Interviewer: How does an antibody grip a helix that mixes greasy side chains with positive charges, beside a loop offering mostly backbone? That is the problem at this site on sodium/calcium exchanger regulatory protein 1 from Doryteuthis pealeii.

The target: MAADLAGKWILESSENFDDYMKAVGVGMVMRKMANAATPTQEIKIDGDSWSIKTSTTFKTTDISFTIGQEFDETTGDGRKIKTTCKIDGNAMIQDQKGSPDSILSREVKDGKMHMILKVNDVVCTRIYKRVD

The starting antibody Fv: VH: QVQLVQSGAEVKKPGASVKVSCKAFGYTSDISFMHWVRQAPGQGLEWVGWIFWDNGETKYAQKFQGRVTMTRDTSISTAYMELSRLRSDDTAVYYCARTDLKLKDHPIAVWGQGTMVTVSS VL: DIQMTQSPSSVSASVGDRVTIACRASQDIDKFANWYQQRPGKAPQLLIYAATSLASGVPSRFSGSGSGTDFTLTINSLQPEDFATYYCQQNWDLPWTFGGGTKLEIK

Folding the sequences together gives this model.
Amino acid sequence: MAADLAGKWILESSENFDDYMKAVGVGMVMRKMANAATPTQEIKIDGDSWSIKTSTTFKTTDISFTIGQEFDETTGDGRKIKTTCKIDGNAMIQDQKGSPDSILSREVKDGKMHMILKVNDVVCTRIYKRVD
Amino acid sequence: QVQLVQSGAEVKKPGASVKVSCKAFGYTSDISFMHWVRQAPGQGLEWVGWIFWDNGETKYAQKFQGRVTMTRDTSISTAYMELSRLRSDDTAVYYCARTDLKLKDHPIAVWGQGTMVTVSS
Amino acid sequence: DIQMTQSPSSVSASVGDRVTIACRASQDIDKFANWYQQRPGKAPQLLIYAATSLASGVPSRFSGSGSGTDFTLTINSLQPEDFATYYCQQNWDLPWTFGGGTKLEIK
Repeated sequence: MAADLAGKWILESSENFDDYMKAVGVGMVMRKMANAATPTQEIKIDGDSWSIKTSTTFKTTDISFTIGQEFDETTGDGRKIKTTCKIDGNAMIQDQKGSPDSILSREVKDGKMHMILKVNDVVCTRIYKRVD
Repeated sequence: QVQLVQSGAEVKKPGASVKVSCKAFGYTSDISFMHWVRQAPGQGLEWVGWIFWDNGETKYAQKFQGRVTMTRDTSISTAYMELSRLRSDDTAVYYCARTDLKLKDHPIAVWGQGTMVTVSS
Repeated sequence: DIQMTQSPSSVSASVGDRVTIACRASQDIDKFANWYQQRPGKAPQLLIYAATSLASGVPSRFSGSGSGTDFTLTINSLQPEDFATYYCQQNWDLPWTFGGGTKLEIK
């Protein structure tokens, strides 16, 4: 269930994150810092109202949105984009409209949050474990 | 306000090694990057490599791979660059320089005064 | 490696003149081009970062433009302190590379 995404999560593994960041235009210094980081995500869900707080030792971002309603998002790397989130089965899909467009999905599988980040033909997989 | 103060000029013979120090004044961030850039007399700027302050990870330009070692001592806010098997074409001013994390896209913004290394027989 | 080809290699100009210096990257580096000024005997100083942003304390007579592969530094109404060597530099990918420099000399 998408509601299972609620709670606190910490990064356990990551694949292709550098390639993803390059494809969305993140500079070398930020890519190096982000690749070395072990972020946490705190996801709060109240009906269709969601918030996601992502924290590292060097940066915290916090987004709040209503499922189905477009909002203005400033990404961790400073891109100002339009984002709409939707539920697709057990996943929450974050559809980022920018230059380039990017799609992030989050789904709980076997007690872990599987986050998939896509841009063009680049696919990045980041697995988070629950922290409660 | 960050200042980078480097060790003094060095004269070396071919085949020797040199170790240049760079002390950060006012430097407090453990996640900053320290770069080394050299400039041969009358020539342009050449990036040698960088060290990530947080964990000590390094990256070097390919032409220096195997001859350069960058380290840091966080207890005294000092970075080091050691270049071995010196040749006459290693004669240059060696700058340490720091990325400014407050600026968009994080350029190199703070430079040491430079250390002249002369390699001659 | 990303090559930064800078032109001209030198320029002779008078106080009050307008000077334009070009830099071309060997591949698309988006906005990740920086400009440095180096006075004789001194360390380089940051002038422009992210292609167009003026560093703190840099006079407004300096401007940067461009994206992708073609970048320009413009100096309006040259002052005596502007006679120096100028370098472009990319910080998109390793190794970070500099242009060959442009020496700006007083006529």

Designer: Every structure and binding effect here is computed rather than measured. Numbering runs sequentially along each chain.

Interviewer: Heavy-chain Trp50 rests against target Met28 and Lys32, and light-chain Trp92 covers target Lys22 and Gly25 through Gly27. What happens to affinity with heavy-chain Trp50Met/light-chain Trp92Phe?

Designer: Predicted affinity falls. The methionine loses target Lys32, and the phenylalanine loses target Lys22 and Gly27, despite a new backbone hydrogen bond to target Met28. Both smaller side chains probably cover too little surface.

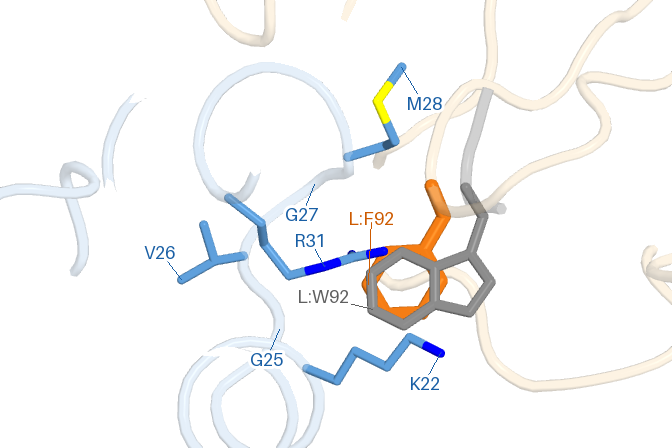
Light-chain Trp92Phe, old side chain gray and new orange, with target Lys22, Gly25 through Met28, and Arg31 in blue. Each close-up shows one of several predicted models, with close polar atoms joined by dashes; the text counts only contacts that most of the models share.

Interviewer: Heavy-chain Glu57 forms a salt bridge with target Lys32, as light-chain Asp93 does with target Lys22 and Arg31. Would heavy-chain Trp50Tyr/Glu57Asp with light-chain Asp93Gln bind weaker than the running best, or stronger?

Designer: Weaker, the predictions say. The new aspartate keeps its bridge, but the tyrosine misses target Lys32 and the neutral glutamine makes no lasting contact. Lost packing and lost charge pairing could both contribute.

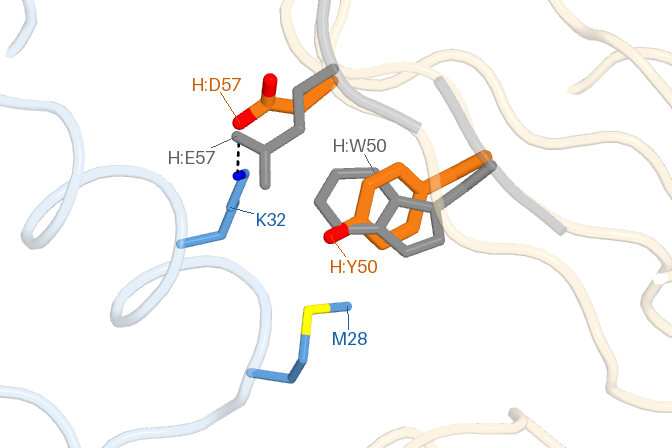
Heavy-chain Trp50Tyr/Glu57Asp beside target Met28 and Lys32.

Interviewer: Where does light-chain Asp93Tyr alone, replacing that doubly bridged aspartate, stand against the running best?

Designer: Behind it in predicted binding. Tyrosine only grazes target Met28, both bridges vanish, and light-chain Trp92 loses target Lys22 and Arg31. The aspartate seems to support its neighbour as well as pairing charges.

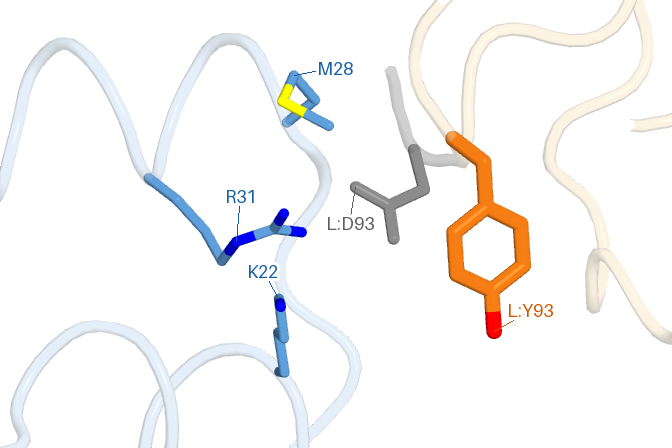
Light-chain Asp93Tyr with target Lys22, Met28 and Arg31.

Interviewer: Heavy-chain Phe33 contacts target Val29, Lys32 and Met33, while light-chain Asn91 skims target Met28. Does heavy-chain Phe33Met/Glu57Trp with light-chain Asn91Tyr make a weaker binder?

Designer: Yes, far weaker by prediction. No reliable bound structure emerges, so contacts cannot explain it, though tryptophan cannot supply the glutamate's charge.

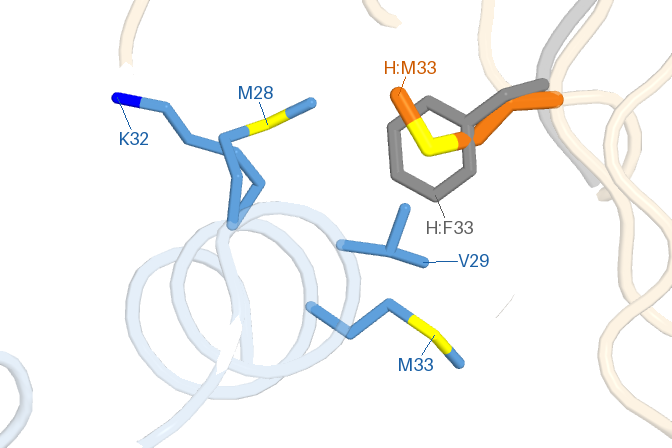
Heavy-chain Phe33Met with target Met28, Val29, Lys32 and Met33.

Interviewer: What happens to affinity with heavy-chain Trp50Leu/light-chain Asn91Ile, both at positions bordering target Met28?

Designer: Computed affinity falls. The antibody's placement is too uncertain to interpret, and neither mutation can be blamed alone.

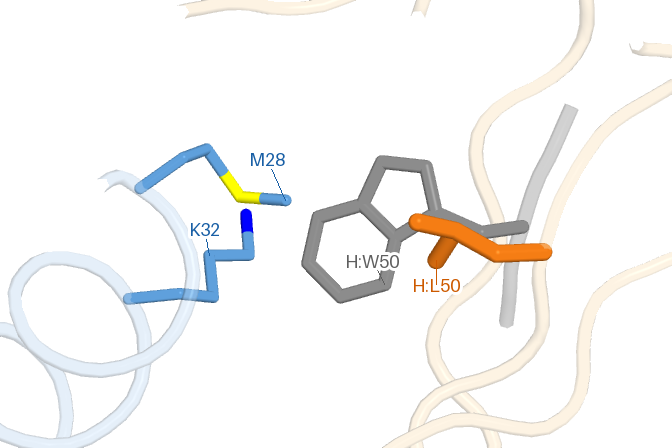
Heavy-chain Trp50Leu with target Met28 and Lys32.

Interviewer: Heavy-chain Thr99 touches target Val29. Would heavy-chain Glu57Tyr/Thr99Val with light-chain Asp93Glu, which also changes both bridging acids, bind weaker or stronger?

Designer: Much weaker is the expectation. Disturbed charge pairing is plausible, but there is again no trustworthy structure to check.

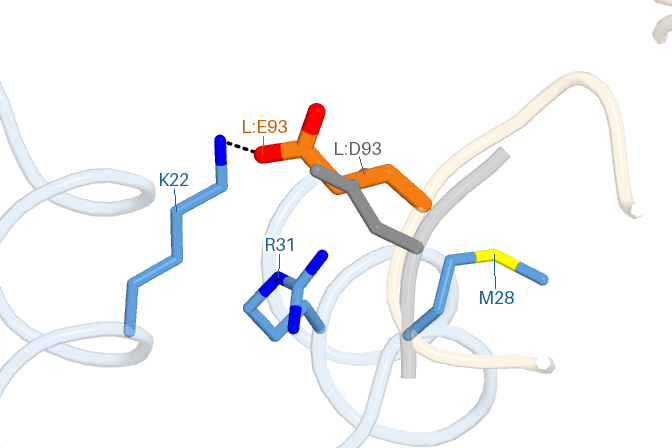
Light-chain Asp93Glu with target Lys22, Met28 and Arg31.

Interviewer: The next round is heavy-chain Ile31Gly with light-chain Phe32Tyr/Leu94Asn. The old residues meet target Phe58, Gly27 and Met28, respectively. Where does this variant stand?

Designer: Slightly ahead in predicted binding, so it becomes the running best. The tyrosine hydrogen-bonds to the backbone of target Gly25 and Gly27, the asparagine still meets target Met28, and the new glycine just brushes target Met33. Light-chain Trp92 also gains a backbone hydrogen bond with target Met28. A hydroxyl plausibly suits the exposed loop backbone, but the gain belongs to the three mutations together.

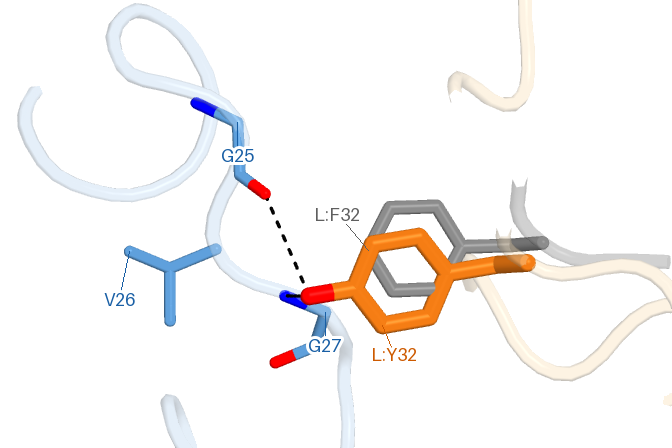
Light-chain Phe32Tyr beside target Gly25, Val26 and Gly27.

Interviewer: Does light-chain Asp93Glu alone, lengthening the acid paired with target Lys22 and Arg31, weaken binding?

Designer: Yes, in the model. Both bridges survive, but heavy-chain Trp50 loses its packing against target Met28, and light-chain Trp92 its backbone bond there. The extra methylene may nudge nearby residues out of place.

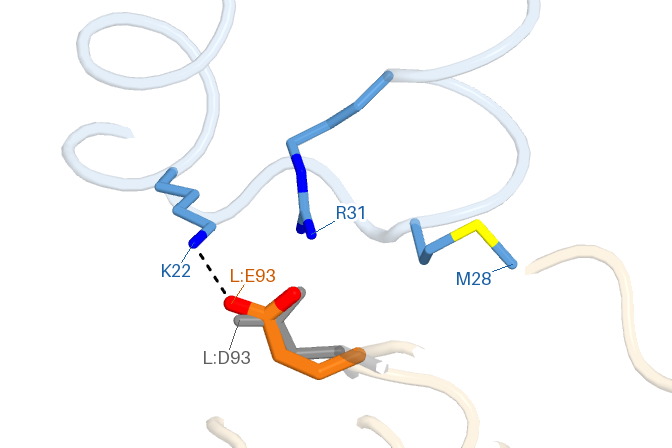
Light-chain Asp93Glu beside target Lys22, Met28 and Arg31.

Interviewer: Heavy-chain Asp30 and Asp54 have no consistent target contact. What happens to affinity with heavy-chain Asp30Ile/Asp54Tyr?

Designer: Predicted affinity rises, and both carry forward. The tyrosine lies against target Ala36, Thr57 and Phe58, the isoleucine grazes the latter two, and heavy-chain Phe52 now reaches target Phe58. Replacing idle charges with larger, greasier side chains probably suits this uncharged patch.

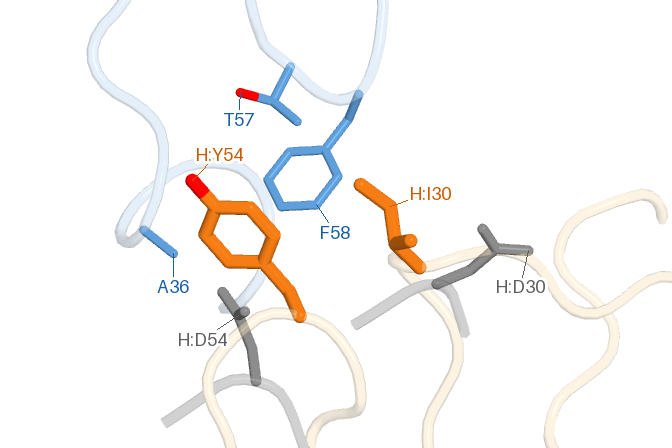
Heavy-chain Asp30Ile/Asp54Tyr with target Ala36, Thr57 and Phe58.

Interviewer: Light-chain Lys31 only skims target Gly25. Would light-chain Lys31Thr bind weaker or stronger?

Designer: Probably neither; predicted binding is roughly equal, so lysine stays. Threonine makes no lasting contact, suggesting this position contributes little.

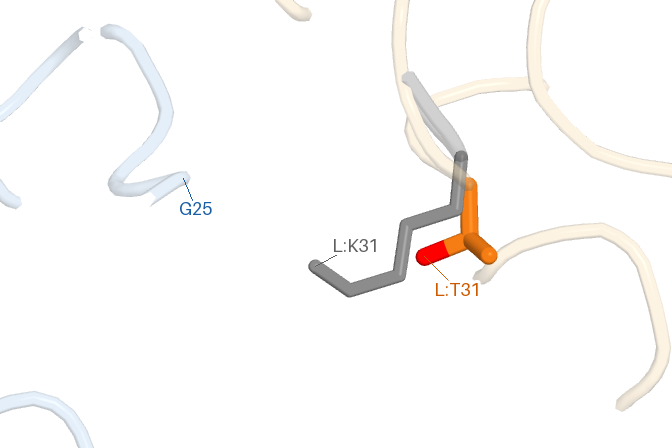
Light-chain Lys31Thr with target Gly25.

Interviewer: Heavy-chain Leu101 leans on target Met33. Where does heavy-chain Leu101Tyr stand?

Designer: Behind the running best, as modelled. Tyrosine keeps that contact and hydrogen-bonds to the backbone of target Phe58. However, heavy-chain Phe52 and Glu57 lose packing against target Lys32, and light-chain Trp92 loses target Lys22. Accommodating the ring may cost more than the bond returns.

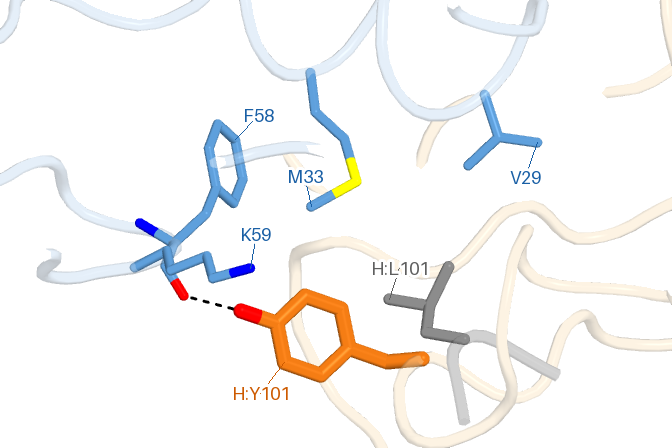
Heavy-chain Leu101Tyr with target Val29, Met33, Phe58 and Lys59.

Interviewer: In the current running best, light-chain Asp93 still bridges target Lys22 and Arg31. Does light-chain Asp93Glu weaken this version?

Designer: Yes, it is predicted to. Here glutamate loses both bridges, and light-chain Trp92 slips off target Lys22 and Gly25. Since glutamate falls behind with or without its bridges, length appears to matter alongside charge.

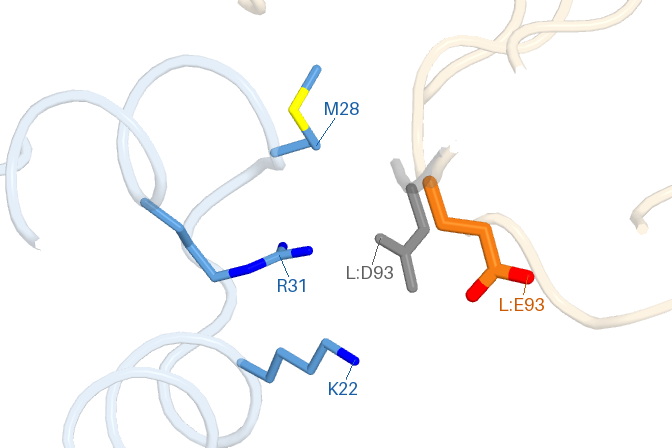
Light-chain Asp93Glu shown with target Lys22, Met28 and Arg31.

Interviewer: Light-chain Trp96 sits against target Met28 and Val29. What happens to affinity with light-chain Trp96Phe?

Designer: Computed affinity rises, giving a new running best. Phenylalanine keeps only target Met28, so the contacts don't explain the gain. A smaller ring may simply fit more comfortably.

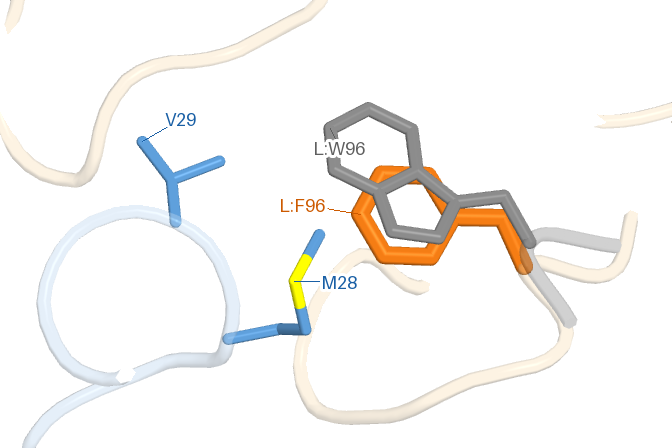
Light-chain Trp96Phe beside target Met28 and Val29.

Interviewer: Heavy-chain Ile30 brushes target Thr57, heavy-chain Glu57 bridges target Lys32, and light-chain Trp92 covers the target's glycine-rich loop. Would heavy-chain Ile30Tyr/Glu57His with light-chain Trp92Tyr bind weaker or stronger?

Designer: Far weaker, by prediction. Histidine trades the salt bridge for a hydrogen bond, and the heavy-chain tyrosine merely grazes target Phe58. The light-chain tyrosine keeps the backbone hydrogen bonds and adds one to target Lys22, but stops covering the loop. Hydrogen bonds seem a poor substitute for charge pairing and a broad ring, though the effects cannot be separated.

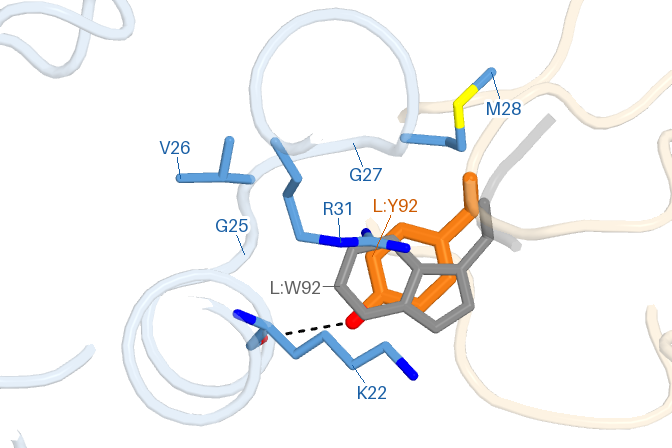
Light-chain Trp92Tyr with target Lys22, Gly25 through Met28, and Arg31.

Interviewer: Light-chain Asp30 lightly touches target Gly25. Where does light-chain Asp30Asn stand?

Designer: Slightly ahead in predicted binding, and it is kept. The contact remains just as faint and offers no explanation. Perhaps a neutral amide sits more easily near backbone carbonyls.

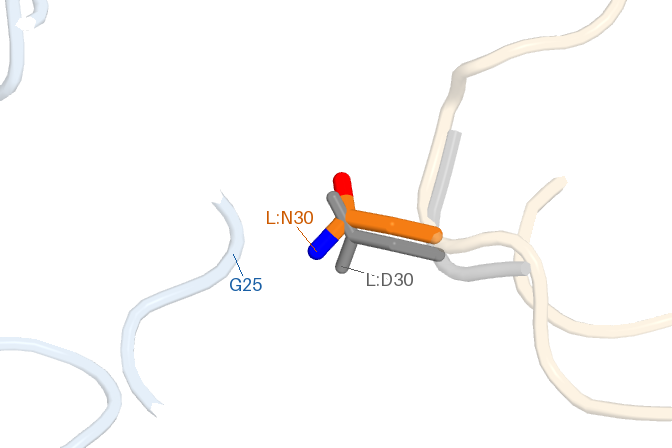
Light-chain Asp30Asn beside target Gly25.

Interviewer: Which design is best overall?

Designer: The one carrying heavy-chain Asp30Ile/Ile31Gly/Asp54Tyr and light-chain Asp30Asn/Phe32Tyr/Leu94Asn/Trp96Phe. It is predicted to bind far better than the start, with a confidently modelled interface.

Its sequence: VH: QVQLVQSGAEVKKPGASVKVSCKAFGYTSIGSFMHWVRQAPGQGLEWVGWIFWYNGETKYAQKFQGRVTMTRDTSISTAYMELSRLRSDDTAVYYCARTDLKLKDHPIAVWGQGTMVTVSS VL: DIQMTQSPSSVSASVGDRVTIACRASQDINKYANWYQQRPGKAPQLLIYAATSLASGVPSRFSGSGSGTDFTLTINSLQPEDFATYYCQQNWDNPFTFGGGTKLEIK

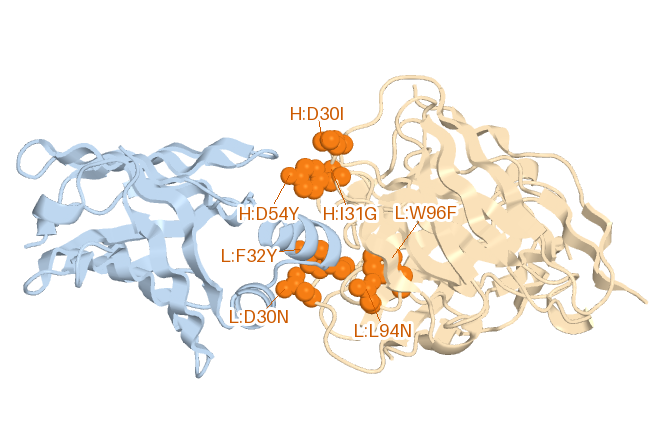
The final complex, target pale blue and binder pale orange, with side chains that differ from the start as orange spheres.

Interviewer: So what does this target want from a binder?

Designer: The predictions favor a largely hydrophobic grip flanked by well-placed acids. Heavy-chain Phe33, Trp50, Phe52, Thr99, Leu101 and His106 hold the target's helix, along with light-chain position 96, where phenylalanine beats tryptophan. Heavy-chain Glu57 pairs with target Lys32, and light-chain position 93 prefers aspartate specifically for target Lys22 and Arg31.

At the glycine-rich loop, the favored design offers the broad ring of light-chain Trp92 and the hydroxyl of light-chain Tyr32, while heavy-chain Tyr54 covers the patch around target Phe58. The predictions discourage lengthening or neutralizing light-chain Asp93 and putting tyrosine at heavy-chain position 101. Shrinking heavy-chain Trp50 or light-chain Trp92, or removing the charge of heavy-chain Glu57, also looks unfavorable, although that evidence comes only from combined mutations.